An antibody Fv against a Veillonella RecA/RadA recombinase

The target is a Veillonella protein annotated as a RecA/RadA recombinase, possibly a single domain of it.

Target sequence: MATYVNKGETVTFTATEAVAYGNVVAFATRIGVALENIPAGGSGTVGITGVYEIQAKASDKMAVGDAVYWSKTNKEITITADGNTPAGIAVSDKAAATAGVVAVKIG

Starting Fv: VH: EVTLKESGPALVKPTQTLTLTCTFSGFSFDGLLSLIGWIRQPPGKALEWLANIWPNDEKSYNPSLKNRLTISKDTSKNQVVLTMTNMDPVDTATYYCARDRLASFAVWGQGTMVTVSS VL: DIQMTQSPSSLSASVGDRVTITCLASEDIYGNLAWYQQKPGKAPKLLIYAASYLQSGVPSRFSGSGSGTDYTLTISSLQPEDFATYYCQQSDPSSRTFGGGTKVEIK

Modelled complex:
Amino acid sequence: MATYVNKGETVTFTATEAVAYGNVVAFATRIGVALENIPAGGSGTVGITGVYEIQAKASDKMAVGDAVYWSKTNKEITITADGNTPAGIAVSDKAAATAGVVAVKIG
Amino acid sequence: EVTLKESGPALVKPTQTLTLTCTFSGFSFDGLLSLIGWIRQPPGKALEWLANIWPNDEKSYNPSLKNRLTISKDTSKNQVVLTMTNMDPVDTATYYCARDRLASFAVWGQGTMVTVSS
Amino acid sequence: DIQMTQSPSSLSASVGDRVTITCLASEDIYGNLAWYQQKPGKAPKLLIYAASYLQSGVPSRFSGSGSGTDYTLTISSLQPEDFATYYCQQSDPSSRTFGGGTKVEIK
Repeated sequence: MATYVNKGETVTFTATEAVAYGNVVAFATRIGVALENIPAGGSGTVGITGVYEIQAKASDKMAVGDAVYWSKTNKEITITADGNTPAGIAVSDKAAATAGVVAVKIG
Repeated sequence: EVTLKESGPALVKPTQTLTLTCTFSGFSFDGLLSLIGWIRQPPGKALEWLANIWPNDEKSYNPSLKNRLTISKDTSKNQVVLTMTNMDPVDTATYYCARDRLASFAVWGQGTMVTVSS
Repeated sequence: DIQMTQSPSSLSASVGDRVTITCLASEDIYGNLAWYQQKPGKAPKLLIYAASYLQSGVPSRFSGSGSGTDYTLTISSLQPEDFATYYCQQSDPSSRTFGGGTKVEIK
């Protein structure tokens, strides 16, 4: 037996450290994006589906369809899986050795 | 390419209602962190934020002006509309609409001059 | 609401000078701070987002730093095209607040 709740676009997240509006939140195997400022010890709304532009590692080349990962340490999307959180797939290209963002379909 | 353009310019009399339309193109107005905002700047003075609207129709207003402001959208026309009631000569300014990306107004319209005088 | 105190309100500098502009927020803004450049008769141009990230196409002599309530824009070597007015702006879901502006003039 199951009951519909919502479209699954957001979750309520309880932060151990303060999380700024627009920041990436890493879960065990997924990322989300904070839709409000969330104080340490507080709860707030985190988006868990959709496409988000996120800061990308400058050295990495990314192509549409590539699996990408969130580096919590460097606060950026990378193609390197080891030590990082699965973020989803790239849905925009990013040239190597170029600072900027990449569009990521999360979820 | 992303563009925004404000309607106008406009000359209004004191106490009248201002209606400004921002027509945008080059992006889909969707997503939970996407928004369009209105900002004004009196001649020779600082920028002042007026209002934001999100695709889900959530809105926020400058608290000092919120009883005079209404923001709305018509996504079928790629338009955002700002209405400001009871205009006064101190409201004379250039009015901008802007698209928010990465929690910042990344793309601005060219601005439209609104003059309030009798 | 959040108040932004920008200083100085104006400064005079020579080409090649290092210029520093500061913004103080009345409360923690979680690094959600943007810097804009505005030249007379033009719309503002985004320089820095999220306190320290350089917008695409902005010269590397611009940098941003800060956290909590204290934020700084630095121009490492002022160029002739940098004479303009600069604004900081905080972002949060309920409001946006601009600083009062800093006019950078040629000495």

The site on the target includes loops bearing A18 to Y21, L35 to N37 and V101, and a strand bearing Y52 to Q55. Binder residues are marked heavy or light, and numbering is sequential along each chain. All structures and binding effects described here are computed rather than measured. Each mutant is built on and compared with the baseline, the best design so far.

1. Heavy L32Y/light P93R replaces a CDR-H1 leucine resting on target L35 and a CDR-L3 proline against target Y21 and E36. The predicted grip on the target loosens. No reliable pose emerges, and neither mutation can be blamed alone.

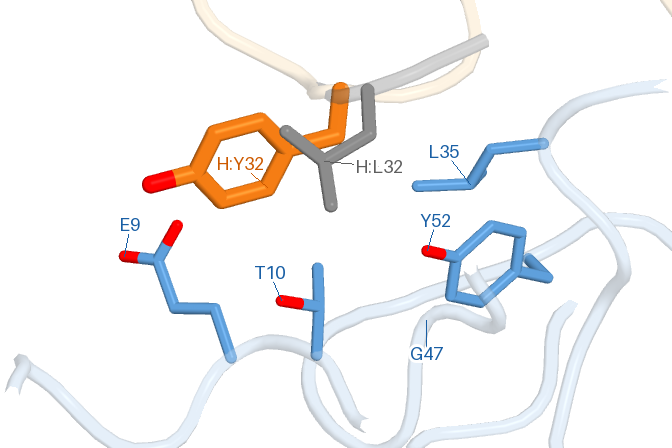
Heavy L32Y, laid onto the earlier design's pose near target L35 and Y52, with the old side chain gray, the new one orange and target residues blue. Each close-up shows one of several predicted models, with close polar atoms joined by dashes; the text goes by what most predictions agree on, which may be fewer bonds.

2. Heavy L32I exchanges the leucine on target L35 for its isomer. The expectation is that this weakens binding. The pose is uncertain, but branching closer to the backbone may fit poorly here.

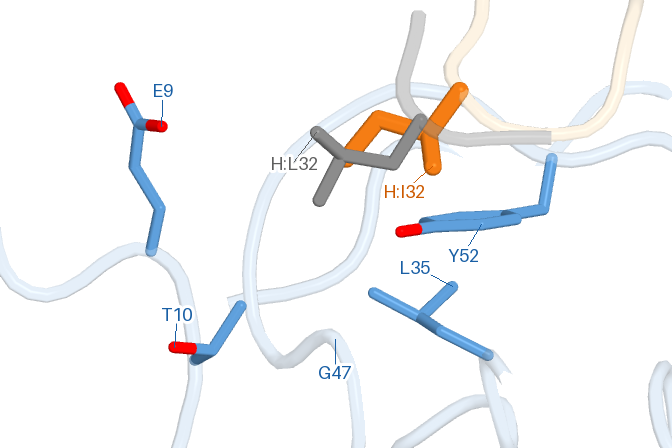
Heavy L32I near target L35 and Y52.

3. Heavy L35F/R101F alters a CDR-H1 leucine that grazes target Y21 and a CDR-H3 arginine salt-bridged to target E53. What follows for predicted binding is impairment. The mutant cannot be placed reliably. Losing the charge pair is a plausible cause, though added bulk at heavy 35 may contribute.

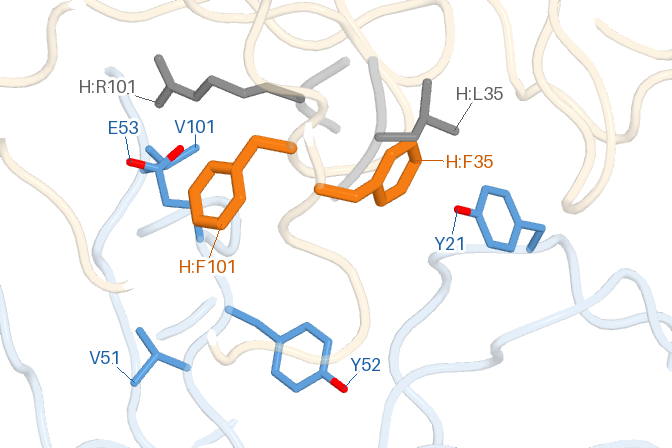
Heavy L35F/R101F with target Y21, E53 and V101.

4. Heavy L35W/light Y30F enlarges the same leucine and removes the hydroxyl from a CDR-L1 tyrosine lying against target A18, A20 and N37. The mutant underperforms the baseline in the prediction. Without a dependable pose, the contacts offer no explanation.

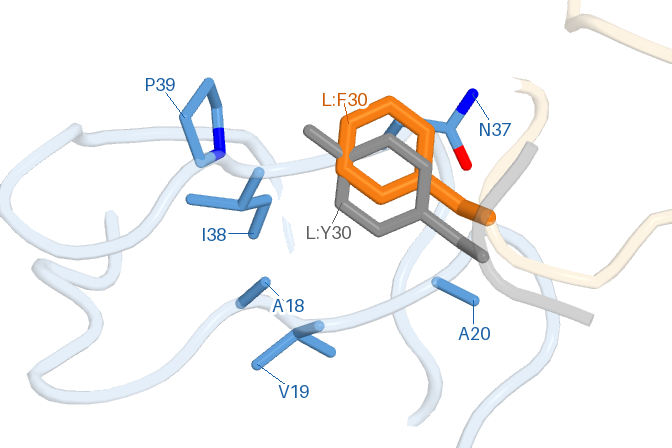
Light Y30F beside target A18, A20 and N37.

5. Heavy E58R reverses the charge of a CDR-H2 residue with no lasting target contact. Predicted binding improves greatly, and the mutant becomes the baseline. The arginine hydrogen-bonds to the backbone of target L35. Heavy L33 gains a backbone hydrogen bond to target Y21 and contact with G22, and heavy W54 also hydrogen-bonds to target Y21. Light Y30 and P93 lose target N37 and E36, respectively. A long hydrogen-bond donor probably anchors this edge and settles the neighboring loops.

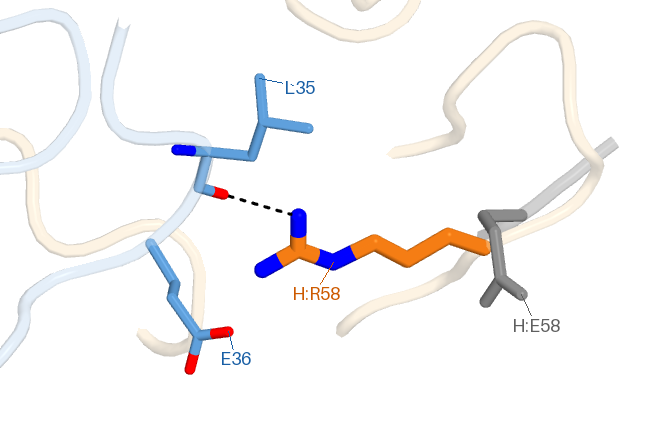
Heavy E58R with target L35 and E36.

6. Heavy L32V/light P93F shortens the side chain on target L35 and puts an aromatic ring in place of the proline on target Y21. The modelled grip loosens sharply. No pose is trustworthy, although the result fits a preference for leucine at heavy 32.

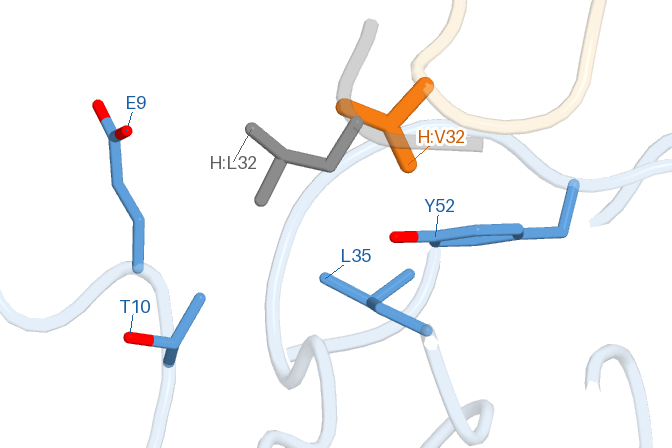
Heavy L32V near target L35 and Y52.

7. Light Y53L replaces a CDR-L2 tyrosine lying against target Q55. This is expected to weaken binding. Leucine only brushes the glutamine, suggesting that a flat ring covers it better.

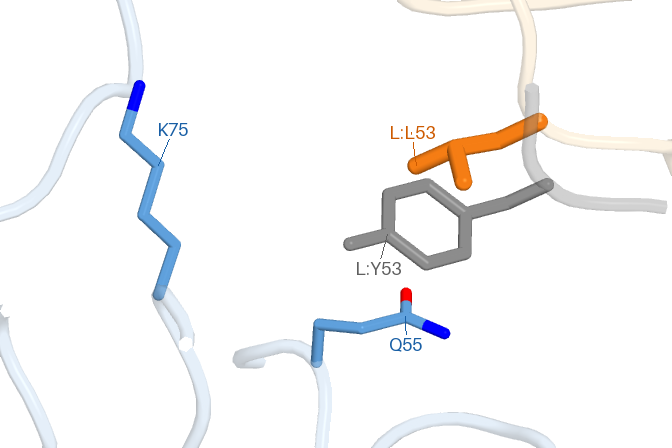
Light Y53L with target Q55 and K75.

8. Heavy L35V/A103Y trims the leucine grazing target Y21 and enlarges a CDR-H3 alanine packed against that same residue. The computed consequence is severe impairment, and the pose is unresolved. Tyrosine may crowd a space suited to a methyl group, but the valine's share is unknown.

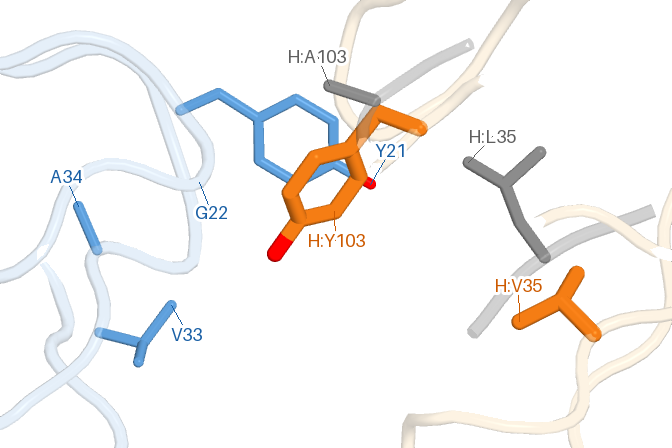
Heavy L35V/A103Y around target Y21 and G22.

9. Light D92Q lengthens and neutralizes a CDR-L3 aspartate in faint contact with target N37. The mutant is predicted to fall far below the baseline. Glutamine packs against target N37 and light P93 regains target E36, but heavy L33 and W54 lose their hydrogen bonds to target Y21, and heavy L33 leaves target G22. The added light-chain packing seems to cost more valuable heavy-chain contacts.

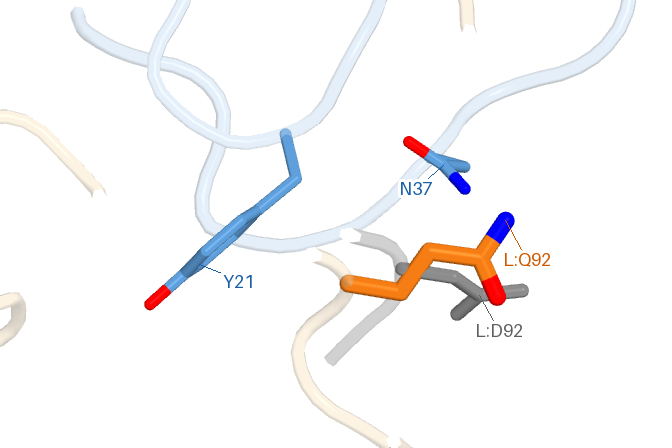
Light D92Q with target Y21 and N37.

10. Heavy D100S changes a CDR-H3 aspartate that only skims target Y21. Modelled binding deteriorates. Serine makes no persistent contact, and the hydrogen bond from heavy W54 to target Y21 disappears. The aspartate may help organize the site indirectly.

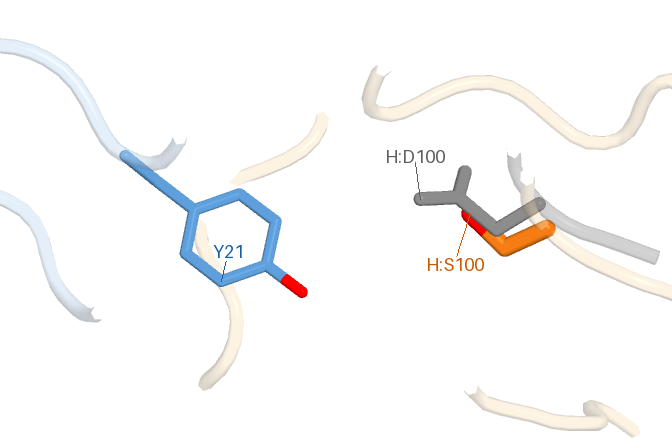
Heavy D100S near target Y21.

11. Heavy L102H/light Y30M replaces a CDR-H3 leucine on target E53 and V101, and the tyrosine on target A18. The predicted grip neither tightens nor loosens appreciably, so the baseline stays. Histidine keeps only target E53, while methionine spans target A18, V19 and A20. A loss and a gain may cancel.

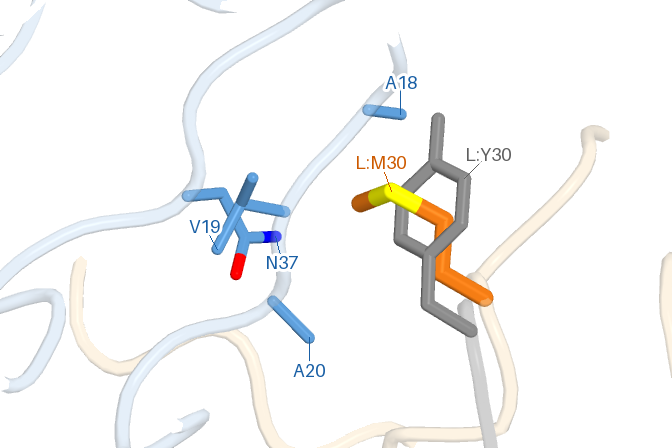
Light Y30M beside target A18, V19 and A20.

12. Heavy L32P/light N32W changes the leucine on target L35 and a CDR-L1 asparagine that touches target A20 and hydrogen-bonds to the Y21 backbone. Weaker binding is expected. Proline still meets target L35, tryptophan rests on target Y21 without the hydrogen bond, and heavy L33 loses target V33. The missing bond or a distorted CDR-H1 could be responsible.

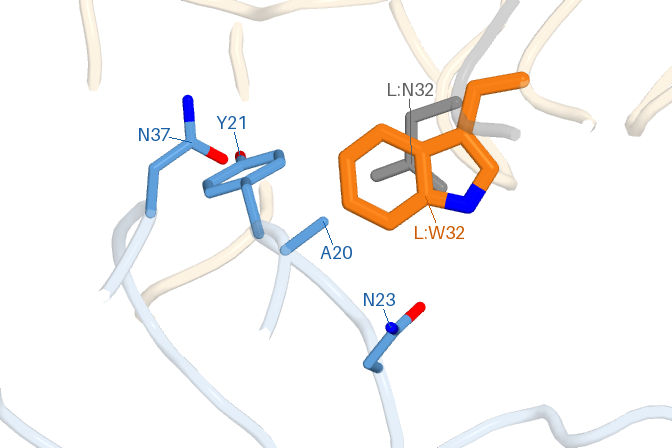
Light N32W with target A20, Y21 and N23.

13. Heavy L102M/light D92G replaces the leucine on target E53 and V101 and removes the side chain grazing target N37. The predicted result is enhanced binding, and both mutations enter the baseline. Methionine keeps both contacts, while glycine has no steady partner. The contacts do not explain the gain, though flexibility at either position might ease the fit.

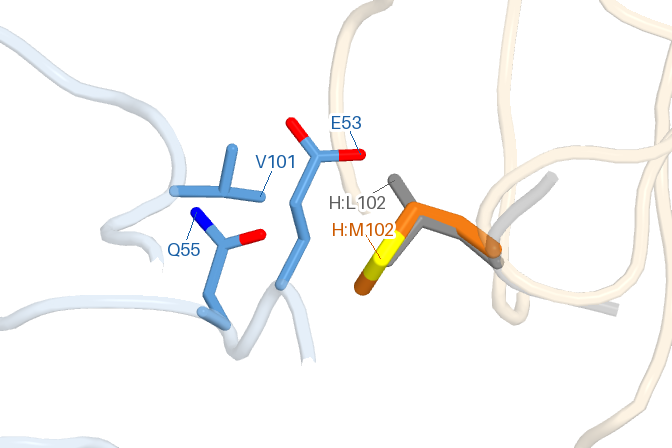
Heavy L102M with target E53, Q55 and V101.

14. Heavy W54V/light G92M replaces the CDR-H2 tryptophan hydrogen-bonded to target Y21 and the glycine that lacks a steady contact. The mutant falls far short of the baseline in the prediction, with no reliable pose. Valine's side chain cannot make that bond, and methionine may, like glutamine, be too long for light 92.

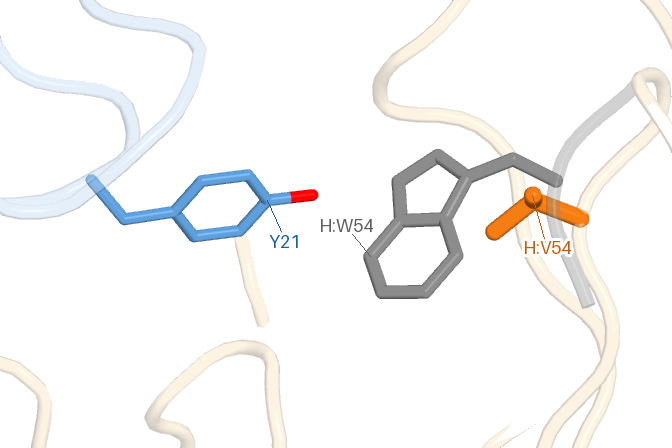
Heavy W54V beside target Y21.

15. Heavy L32Y/D100F puts aromatic rings in place of the leucine on target L35 and the aspartate skimming target Y21. Computed binding deteriorates greatly. The new contacts cannot be assigned, but both positions have also fared poorly when mutated singly.

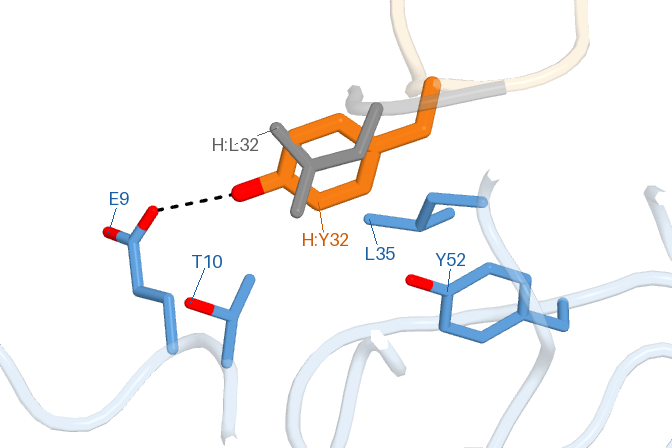
Heavy L32Y near target T10, L35 and Y52.

16. Light Y30L/R96W replaces the tyrosine that in this baseline touches target A18, A20 and N37, and a CDR-L3 arginine in marginal contact with target Y21. The predicted grip tightens, and both mutations are carried forward. Leucine keeps target A18 and A20, and tryptophan remains marginal. Light N32 gains a hydrogen bond to target N23, and light P93 adds packing on target E36 and N37. Together the mutations may seat the light-chain loops better.

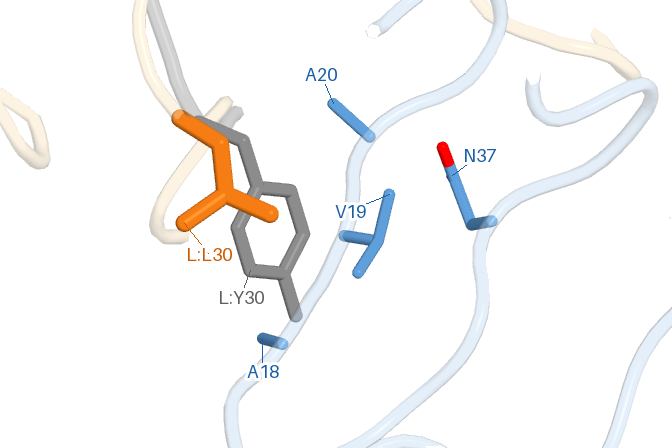
Light Y30L beside target A18, A20 and N37.

17. Heavy R101Y replaces the arginine salt-bridged to target E53. This is predicted to weaken binding, and the baseline stands. Tyrosine hydrogen-bonds to the glutamate, while heavy M102 loses target V101. A neutral donor appears to be an incomplete substitute for a positive charge.

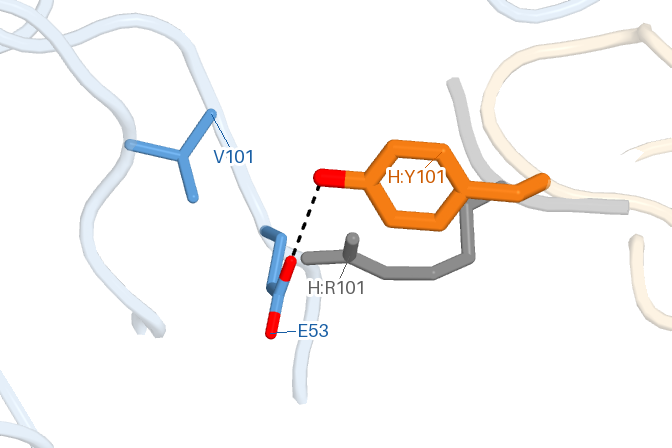
Heavy R101Y with target E53 and V101.

The best design overall is mutant 16, carrying heavy E58R/L102M and light Y30L/D92G/R96W. It is predicted to bind far better than the starting Fv, and its interface is modelled with confidence.

Final Fv: VH: EVTLKESGPALVKPTQTLTLTCTFSGFSFDGLLSLIGWIRQPPGKALEWLANIWPNDRKSYNPSLKNRLTISKDTSKNQVVLTMTNMDPVDTATYYCARDRMASFAVWGQGTMVTVSS VL: DIQMTQSPSSLSASVGDRVTITCLASEDILGNLAWYQQKPGKAPKLLIYAASYLQSGVPSRFSGSGSGTDYTLTISSLQPEDFATYYCQQSGPSSWTFGGGTKVEIK

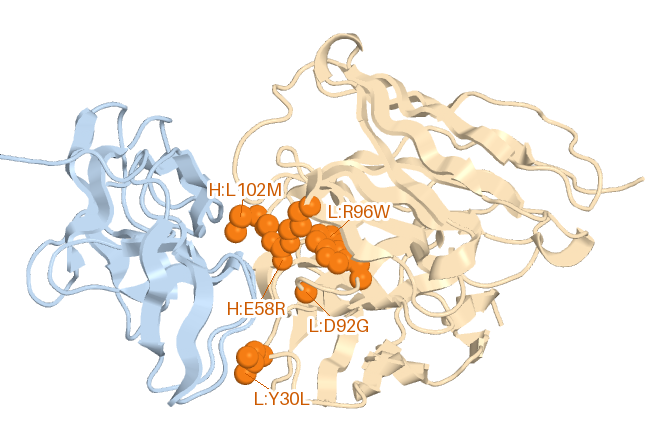
The final complex, with the target pale blue, the binder pale orange and side chains that differ from the start as orange spheres.

The predictions favor a binder that surrounds target Y21, with hydrogen bonds from heavy W54 and light N32 and packing from heavy L33 and light P93. They also favor two arginines: heavy R58 for the backbone of target L35, and heavy R101 for the charge of target E53. Elsewhere the preferred side chains are leucine at heavy 32 against target L35 and tyrosine at light 53, which shares target Q55 with light Y49. Methionine at heavy 102 with glycine at light 92, and leucine at light 30 with tryptophan at light 96, are supported only as pairs.

The predictions disfavor long side chains at light 92, replacing the aspartate at heavy 100 and, less certainly, added bulk at heavy 35 or 103. Extra packing at the edge of the site appears to be a poor trade when it costs the hydrogen bonds to target Y21.